# Mutating a minibinder against a ribosomal protein/NADH dehydrogenase domain-containing protein

The target was a eukaryotic ribosomal protein/NADH dehydrogenase domain-containing protein, or possibly one domain of it.

Target sequence: MAWTGTLSRSVKEIRFLFCQSSPASFAAREFVKKNYAEIKSRNPSVPFLVRECSGVQPQLWARYEMGVERCVNLDGLTEAQIDRKLQELAKIGESAKAK

Starting binder sequence: SSEEVERLADAFVEALKNGQTVVAEVELYDFLLDEVGLSPKKADKFVEEFMKKIAGLSPKEQKKEFLEFAKKVLKMAQ

The two are predicted to dock like this:
């Protein structure tokens, strides 16, 4: 599924961390492969970082204002669920701004 | 510049040697989006086709293919 959302201005960085080979990280690997270009293009000012490490569980990190960070465990999630988690992280920033 | 492209080629091939295929594709995406200026849709197509082209090649051959590909797409963007 192509990424169509836009990250809020309060999101300062997005990081994916997953294993290069494990089945547990398969959905995270596929999500990044399919959506990286669109997310980067829609959010050019937000670094979208990807790291592959042996033995790690798949994780999605967002960094916000003042160094505040949030981590979502992606283990067991489908690509569609990962997409929703990323949208939720983006929405957290919007909620803070919306007052 | 050819020196910057050379470094990108080395990073790309090193990631592949380590089995880090997604990291390698991200390196290629960053080049196509930031340096060449392709749309996301074009970048997706170029990455898919390039990764297929180099599948099964040695690291040395993959680097050669990367350098040739980079030269071609940079010229196309002019």

Nothing here was measured experimentally; all structures and binding effects were computational predictions.

## Step 1: N18T and V26F

In the N18T/V26F variant, the predicted interaction with the target was greatly weakened. In the parent (the best design so far), N18 in helix 1 only grazed target Q20, while V26 in helix 2 packed against target Y36 and V50. The variant could not be placed on the target with confidence.

Phenylalanine is much larger than valine, so crowding between Y36 and V50 was a plausible cause. Threonine could also have disturbed helix 1, and the two effects could not be separated. Neither mutation was kept.

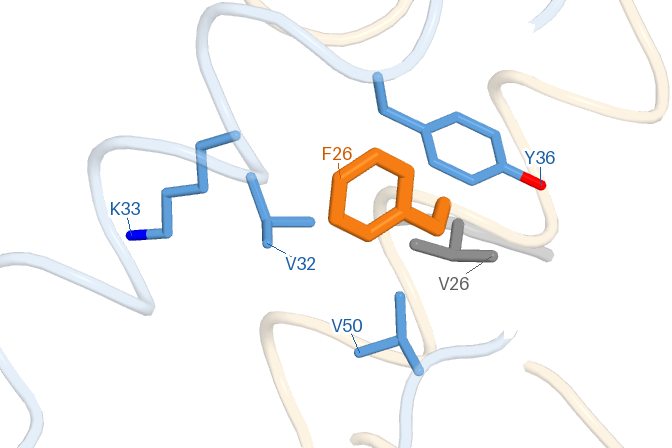
V26F laid onto the parent's pose near target V32, K33, Y36 and V50, with the old side chain in gray, the new one in orange and target residues in blue. Here and below, any dashes link polar atoms that lie close in one sampled model; the text goes by what most predictions agree on, which may be fewer bonds.

## Step 2: V22W and L33M

For the V22W/L33M variant, the predicted affinity declined sharply. Binder V22, early in helix 2, had nestled among target F18, R29, V32, K33 and E52, and its backbone hydrogen-bonded to E52. Farther along that helix, L33 had rested on target A37 and K40.

No reliable complex emerged, and the parent stayed. Tryptophan may have been too bulky for such an enclosed site, although the more flexible methionine could have contributed too.

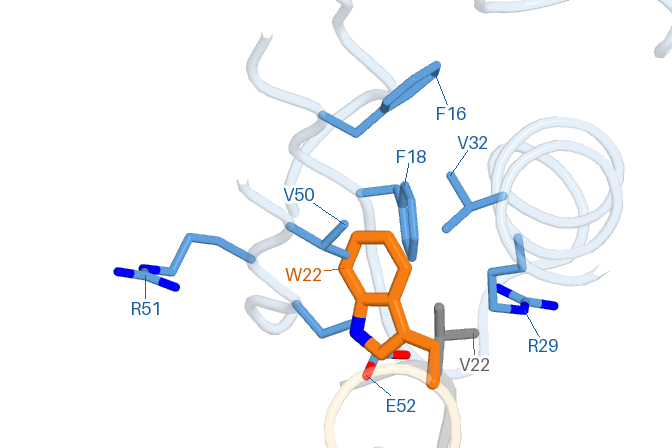
V22W overlaid on the parent's pose, with target residues including F18, R29, V32 and E52.

## Step 3: L33K

The L33K mutation was predicted to leave the binder far less able to bind the target. The leucine's packing on target A37 and K40 gave way to a model with no dependable binding position.

A lysine's stalk is hydrocarbon, so target K40 could offer a nonpolar surface to leucine despite its charged tip. The mutation probably spoiled that nonpolar contact, and it may have added repulsion between like charges. It was dropped.

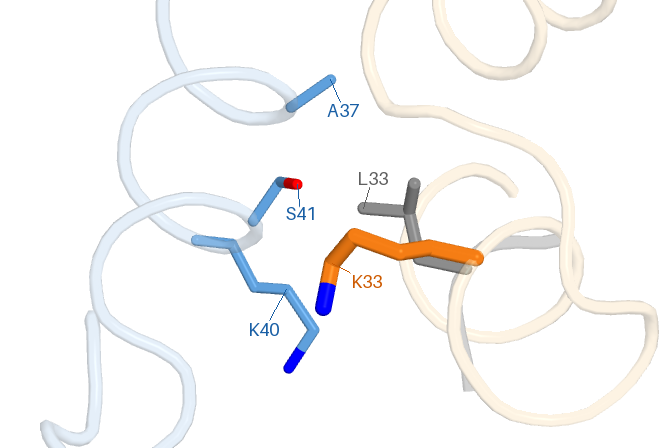
L33K superimposed on the parent's pose beside target A37, K40 and S41.

## Step 4: D30H and D34N

In the D30H/D34N variant, the modelled interaction was much weaker. These aspartates sat one turn apart on binder helix 2, and both formed salt bridges with target K40. D30 also packed against target Y36 and hydrogen-bonded to it.

The variant's position on the target was too uncertain to read contacts from. Asparagine is neutral and histidine mostly so, which suggested that losing the negative charge around K40 was costly. Neither could be blamed individually, and both aspartates stayed.

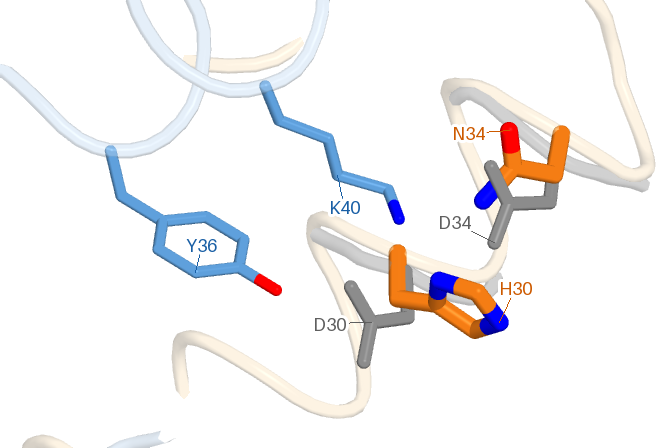
D30H and D34N laid onto the parent's pose next to target Y36 and K40.

## Step 5: V22F

For the V22F variant, the computed affinity fell steeply. Where valine had fitted against target F18, R29, V32, K33 and E52, phenylalanine produced no trustworthy arrangement, and it was discarded.

This time an aromatic residue at binder position 22 was the only change. As with tryptophan, the likely problem was size. A ring could have pushed the helix away and taken the backbone hydrogen bond to target E52 with it.

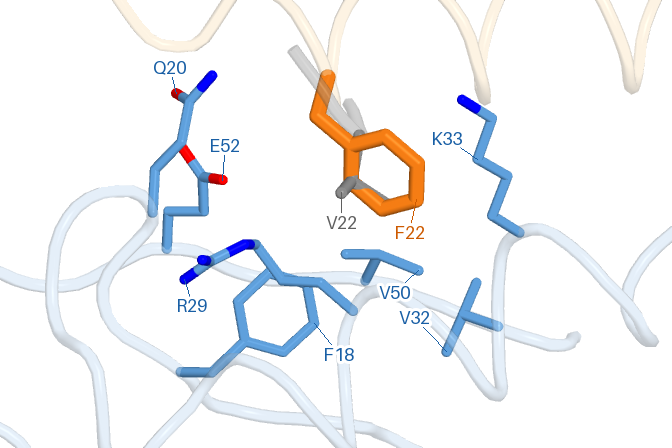
V22F with surrounding target residues, including F18, R29, V32, K33 and E52.

## Step 6: V26I

The V26I variant was expected to be about as able to bind the target as the parent. Isoleucine packed on target Y36 and V50, just as valine had.

Both side chains are nonpolar and beta-branched, and they differ by one carbon. The site apparently had room for that much but offered no reward for it, so the parent kept V26.

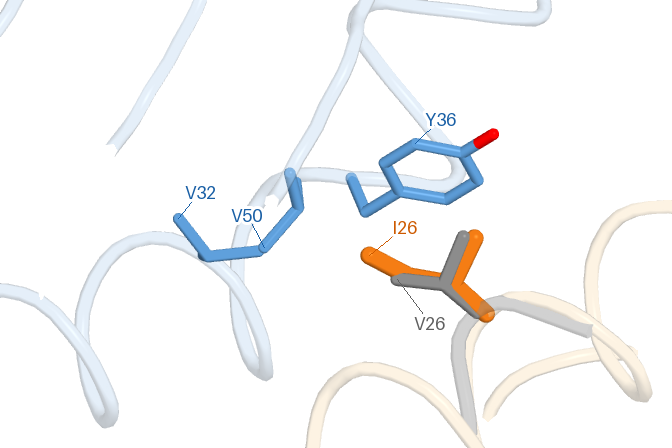
V26I beside target V32, Y36 and V50.

## Step 7: E25R and D30L

In the E25R/D30L variant, the predicted interaction was severely weakened. Binder E25, on helix 2, had lain against target K33, while D30 had engaged target Y36 and K40. With both replaced, the binder found no convincing pose.

Arginine would have brought positive charge toward one target lysine, and leucine could provide neither the salt bridge to the other nor the hydrogen bond to Y36. Either could have explained the result, and the pair was rejected.

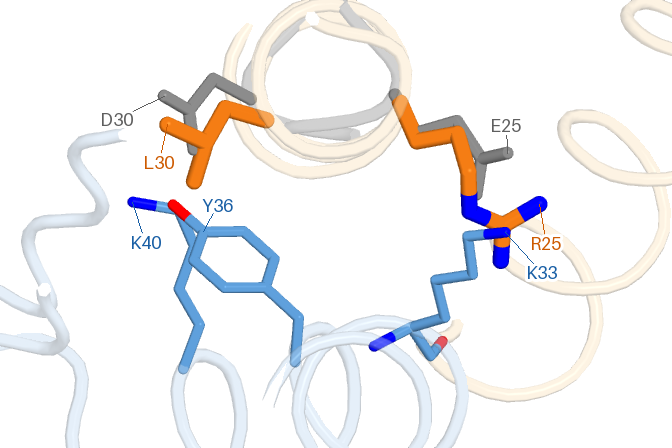
D30L and E25R overlaid on the parent's pose near target K33, Y36 and K40.

## Step 8: Y29R

For the Y29R variant, the predicted affinity declined heavily. Binder Y29, in the middle of helix 2, had packed on target Y36 and A37, but the arginine version could not be positioned reliably.

The tyrosine had been making a largely nonpolar contact, with target K33 and K40 nearby. A long, positively charged side chain was probably a poor match for both the surface and its neighbours. The parent was unchanged.

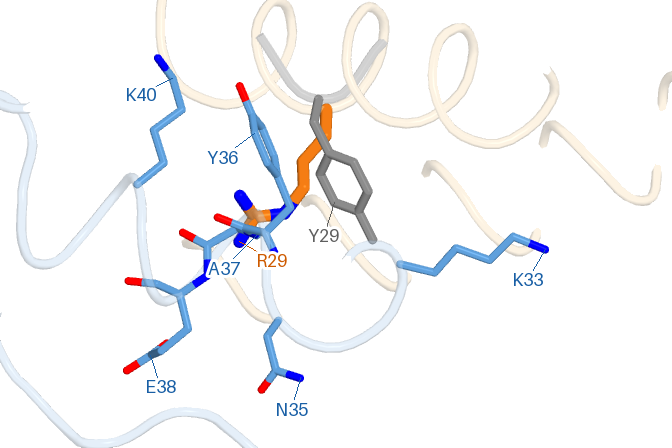
Y29R placed on the parent's pose, with target residues including K33, Y36, A37 and K40.

## Step 9: N18P

The N18P mutation was predicted to leave the binder much less able to bind. N18 had made only glancing contact with target Q20, yet the variant had no credible bound pose.

So small a contact did not explain the loss. Proline lacks a backbone NH and restricts backbone geometry, so it may have distorted the end of helix 1 and the loop leading into helix 2. It was not carried forward.

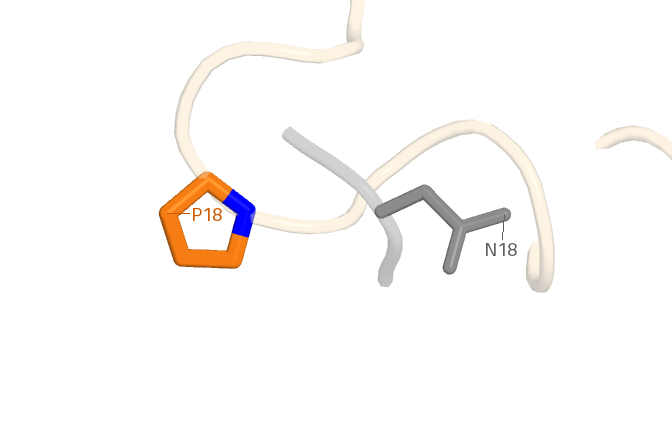
N18P laid onto the parent's pose, with no target residue close enough to be drawn.

## Step 10: N18D and D34E

In the N18D/D34E variant, the computed interaction was greatly weakened. D18 brushed target Q20 as the asparagine had, and E34 retained a salt bridge with target K40. However, the unmutated binder D30 lost its own salt bridge to K40.

The longer glutamate may have drawn the lysine away from D30, but N18D could have been responsible instead, especially as every variant at position 18 had fared badly. Both mutations were dropped.

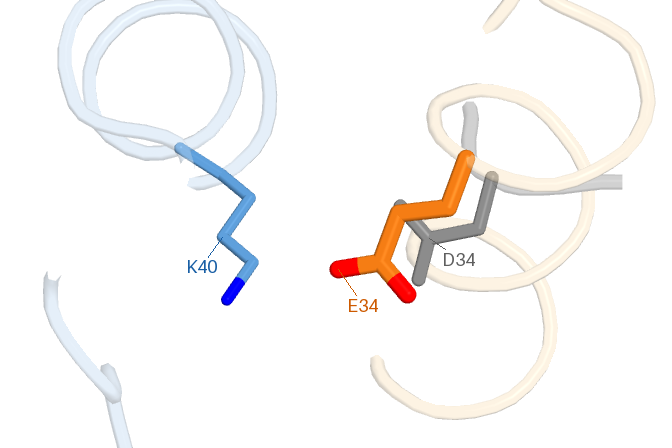
D34E and target K40.

## Step 11: L33E

For the L33E variant, the predicted affinity dropped a long way. Glutamate still packed on target A37 and K40, as leucine had, but it formed no salt bridge with the lysine.

The contacts alone did not account for this. Since both lysine and glutamate had done poorly at binder position 33, the site seemed to need a nonpolar side chain, perhaps because partly burying either charge meant stripping water from it. Leucine stayed.

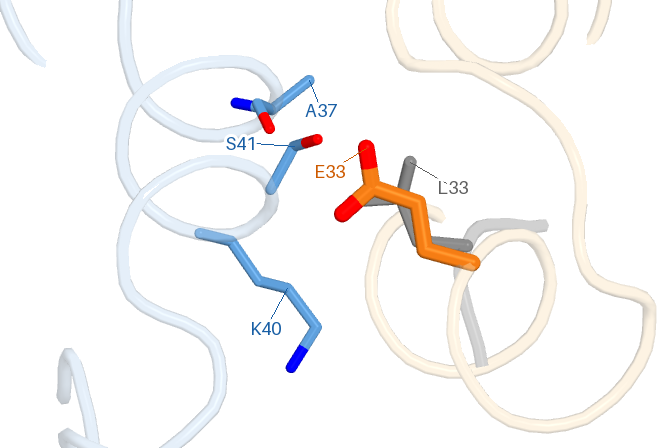
L33E beside target A37, K40 and S41.

## Step 12: V26T and L33E

The V26T/L33E variant was expected to be far less able to bind the target. T26 kept the contact with target Y36 but lost V50, and E33 only skimmed target K40 and S41. Binder P40, in helix 3, came away from target A37 and E38, while binder N18 gained a backbone hydrogen bond to target Q20.

Threonine swaps one of valine's methyl groups for a hydroxyl, which may have suited V50 poorly. L33E had already been very damaging alone, so the cost of V26T remained unknown. Neither was retained.

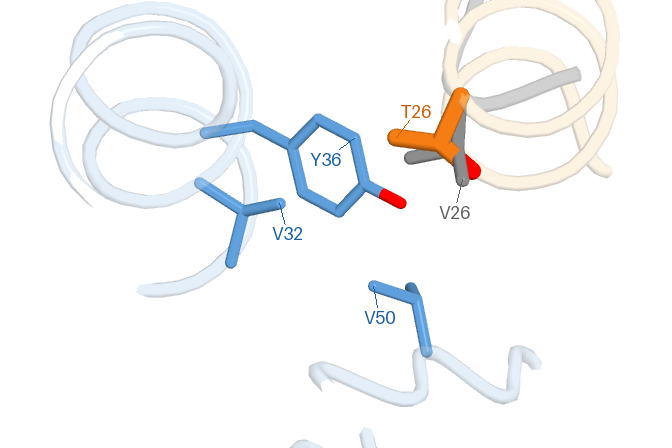
V26T near target V32, Y36 and V50.

## Step 13: Y29L

In the Y29L variant, the predicted interaction with the target was strengthened. Leucine packed on target Y36 and A37, the same partners tyrosine had used, so no new contact explained the gain.

Leucine is compact, nonpolar and comfortable in a helix, and it may simply have fitted this surface better. Together with the arginine result, this pointed to a preference for a medium-sized hydrophobic residue. Y29L became the new parent.

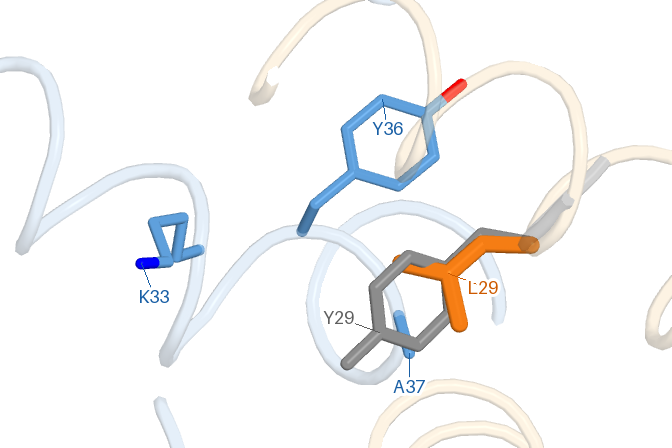
Y29L alongside target K33, Y36 and A37.

## Step 14: E68K

For the E68K variant, the computed affinity held roughly steady. Binder position 68 lay in helix 4 and made no persistent contact with the target as either glutamate or lysine.

Reversing a charge away from the interface apparently mattered little. The Y29L parent went forward without it.

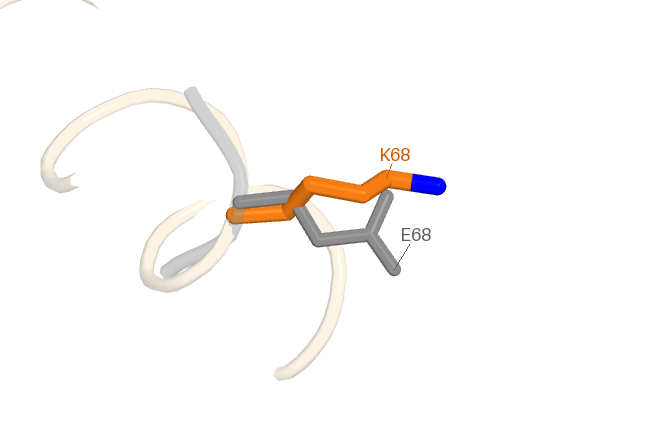
E68K, with no target residue near enough to be shown.

## Step 15: V22I and V26I

The V22I/V26I variant was predicted to be less able to bind than the parent. I22 kept its packing on target F18, R29, K33 and E52, along with the backbone hydrogen bond, but lost target V32. I26 still touched target Y36 and V50, while binder V23 lost its contact with V50.

V26I had been neutral alone, so suspicion fell on V22I, where even one extra carbon may have nudged the helix outward. That earlier comparison had been made before Y29L, however, and the two isoleucines might only have been troublesome together. Both valines stayed.

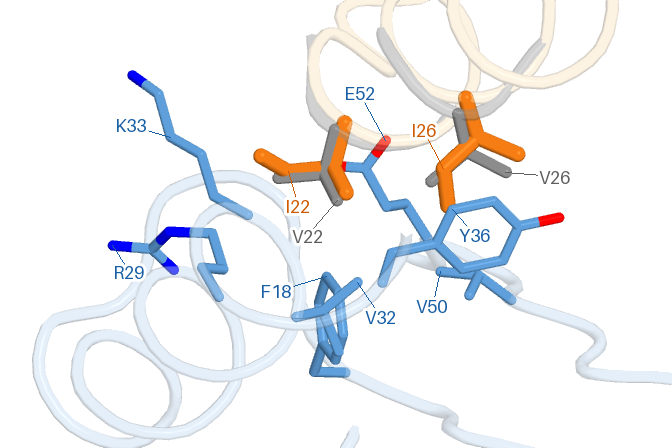
V22I and V26I among target F18, R29, V32, K33, Y36, V50 and E52.

## Step 16: V23T and P40A

In the V23T/P40A variant, the modelled interaction was strengthened. Binder V23, near the start of helix 2, had packed on target V50, R51 and E52. Threonine gave up that packing, kept the backbone hydrogen bond to E52 and added a side-chain hydrogen bond to it. In helix 3, P40 had touched target A37, E38 and S41, whereas alanine touched only A37.

Elsewhere, binder Q20 gained packing against target Q20, and binder T21 lost a backbone hydrogen bond to target E52. The new hydroxyl was a plausible source of the improvement, but alanine may also have let helix 3 settle differently. Neither was tested alone, and both were kept.

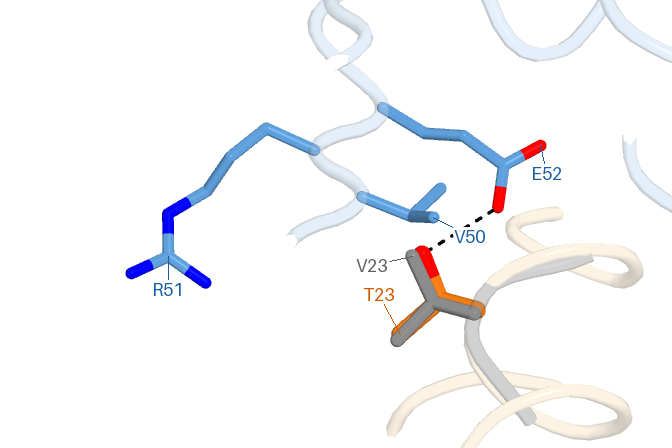
V23T beside target V50, R51 and E52.

## The final design

The best design came from step 16 and carried V23T, Y29L and P40A. It was predicted to bind better than the starting design, with a confidently modelled interface.

Final binder sequence: SSEEVERLADAFVEALKNGQTVTAEVELLDFLLDEVGLSAKKADKFVEEFMKKIAGLSPKEQKKEFLEFAKKVLKMAQ

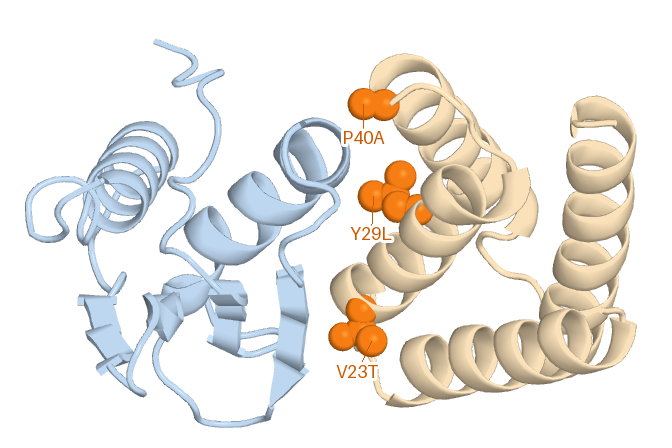
The whole final complex, with the target in pale blue, the binder in pale orange and the side chains that differ from the start as orange spheres.

## What this target wanted from a binder

The predictions favored an interface carried by binder helix 2, anchored at one end on target E52 through hydrogen bonds from binder Q20, V22 and T23. Position 22 did best as a small valine against target F18 and V32. Threonine suited position 23, though it was only seen together with alanine at 40.

Along the middle, the models preferred modest aliphatic side chains: valine or isoleucine at 26 against target Y36 and V50, leucine at 29 against Y36, and leucine at 33 against A37 and the stalk of K40. At the far end, they favored keeping binder D30 and D34 around the charge of target K40, with D30 also hydrogen-bonding to Y36.

The clearest things to avoid were an aromatic ring at binder position 22, arginine at 29, either charge at 33 and proline at 18. Evidence from paired mutations also argued, less firmly, against a bulky residue at 26, a positive charge at 25 and replacing N18, D30 or D34.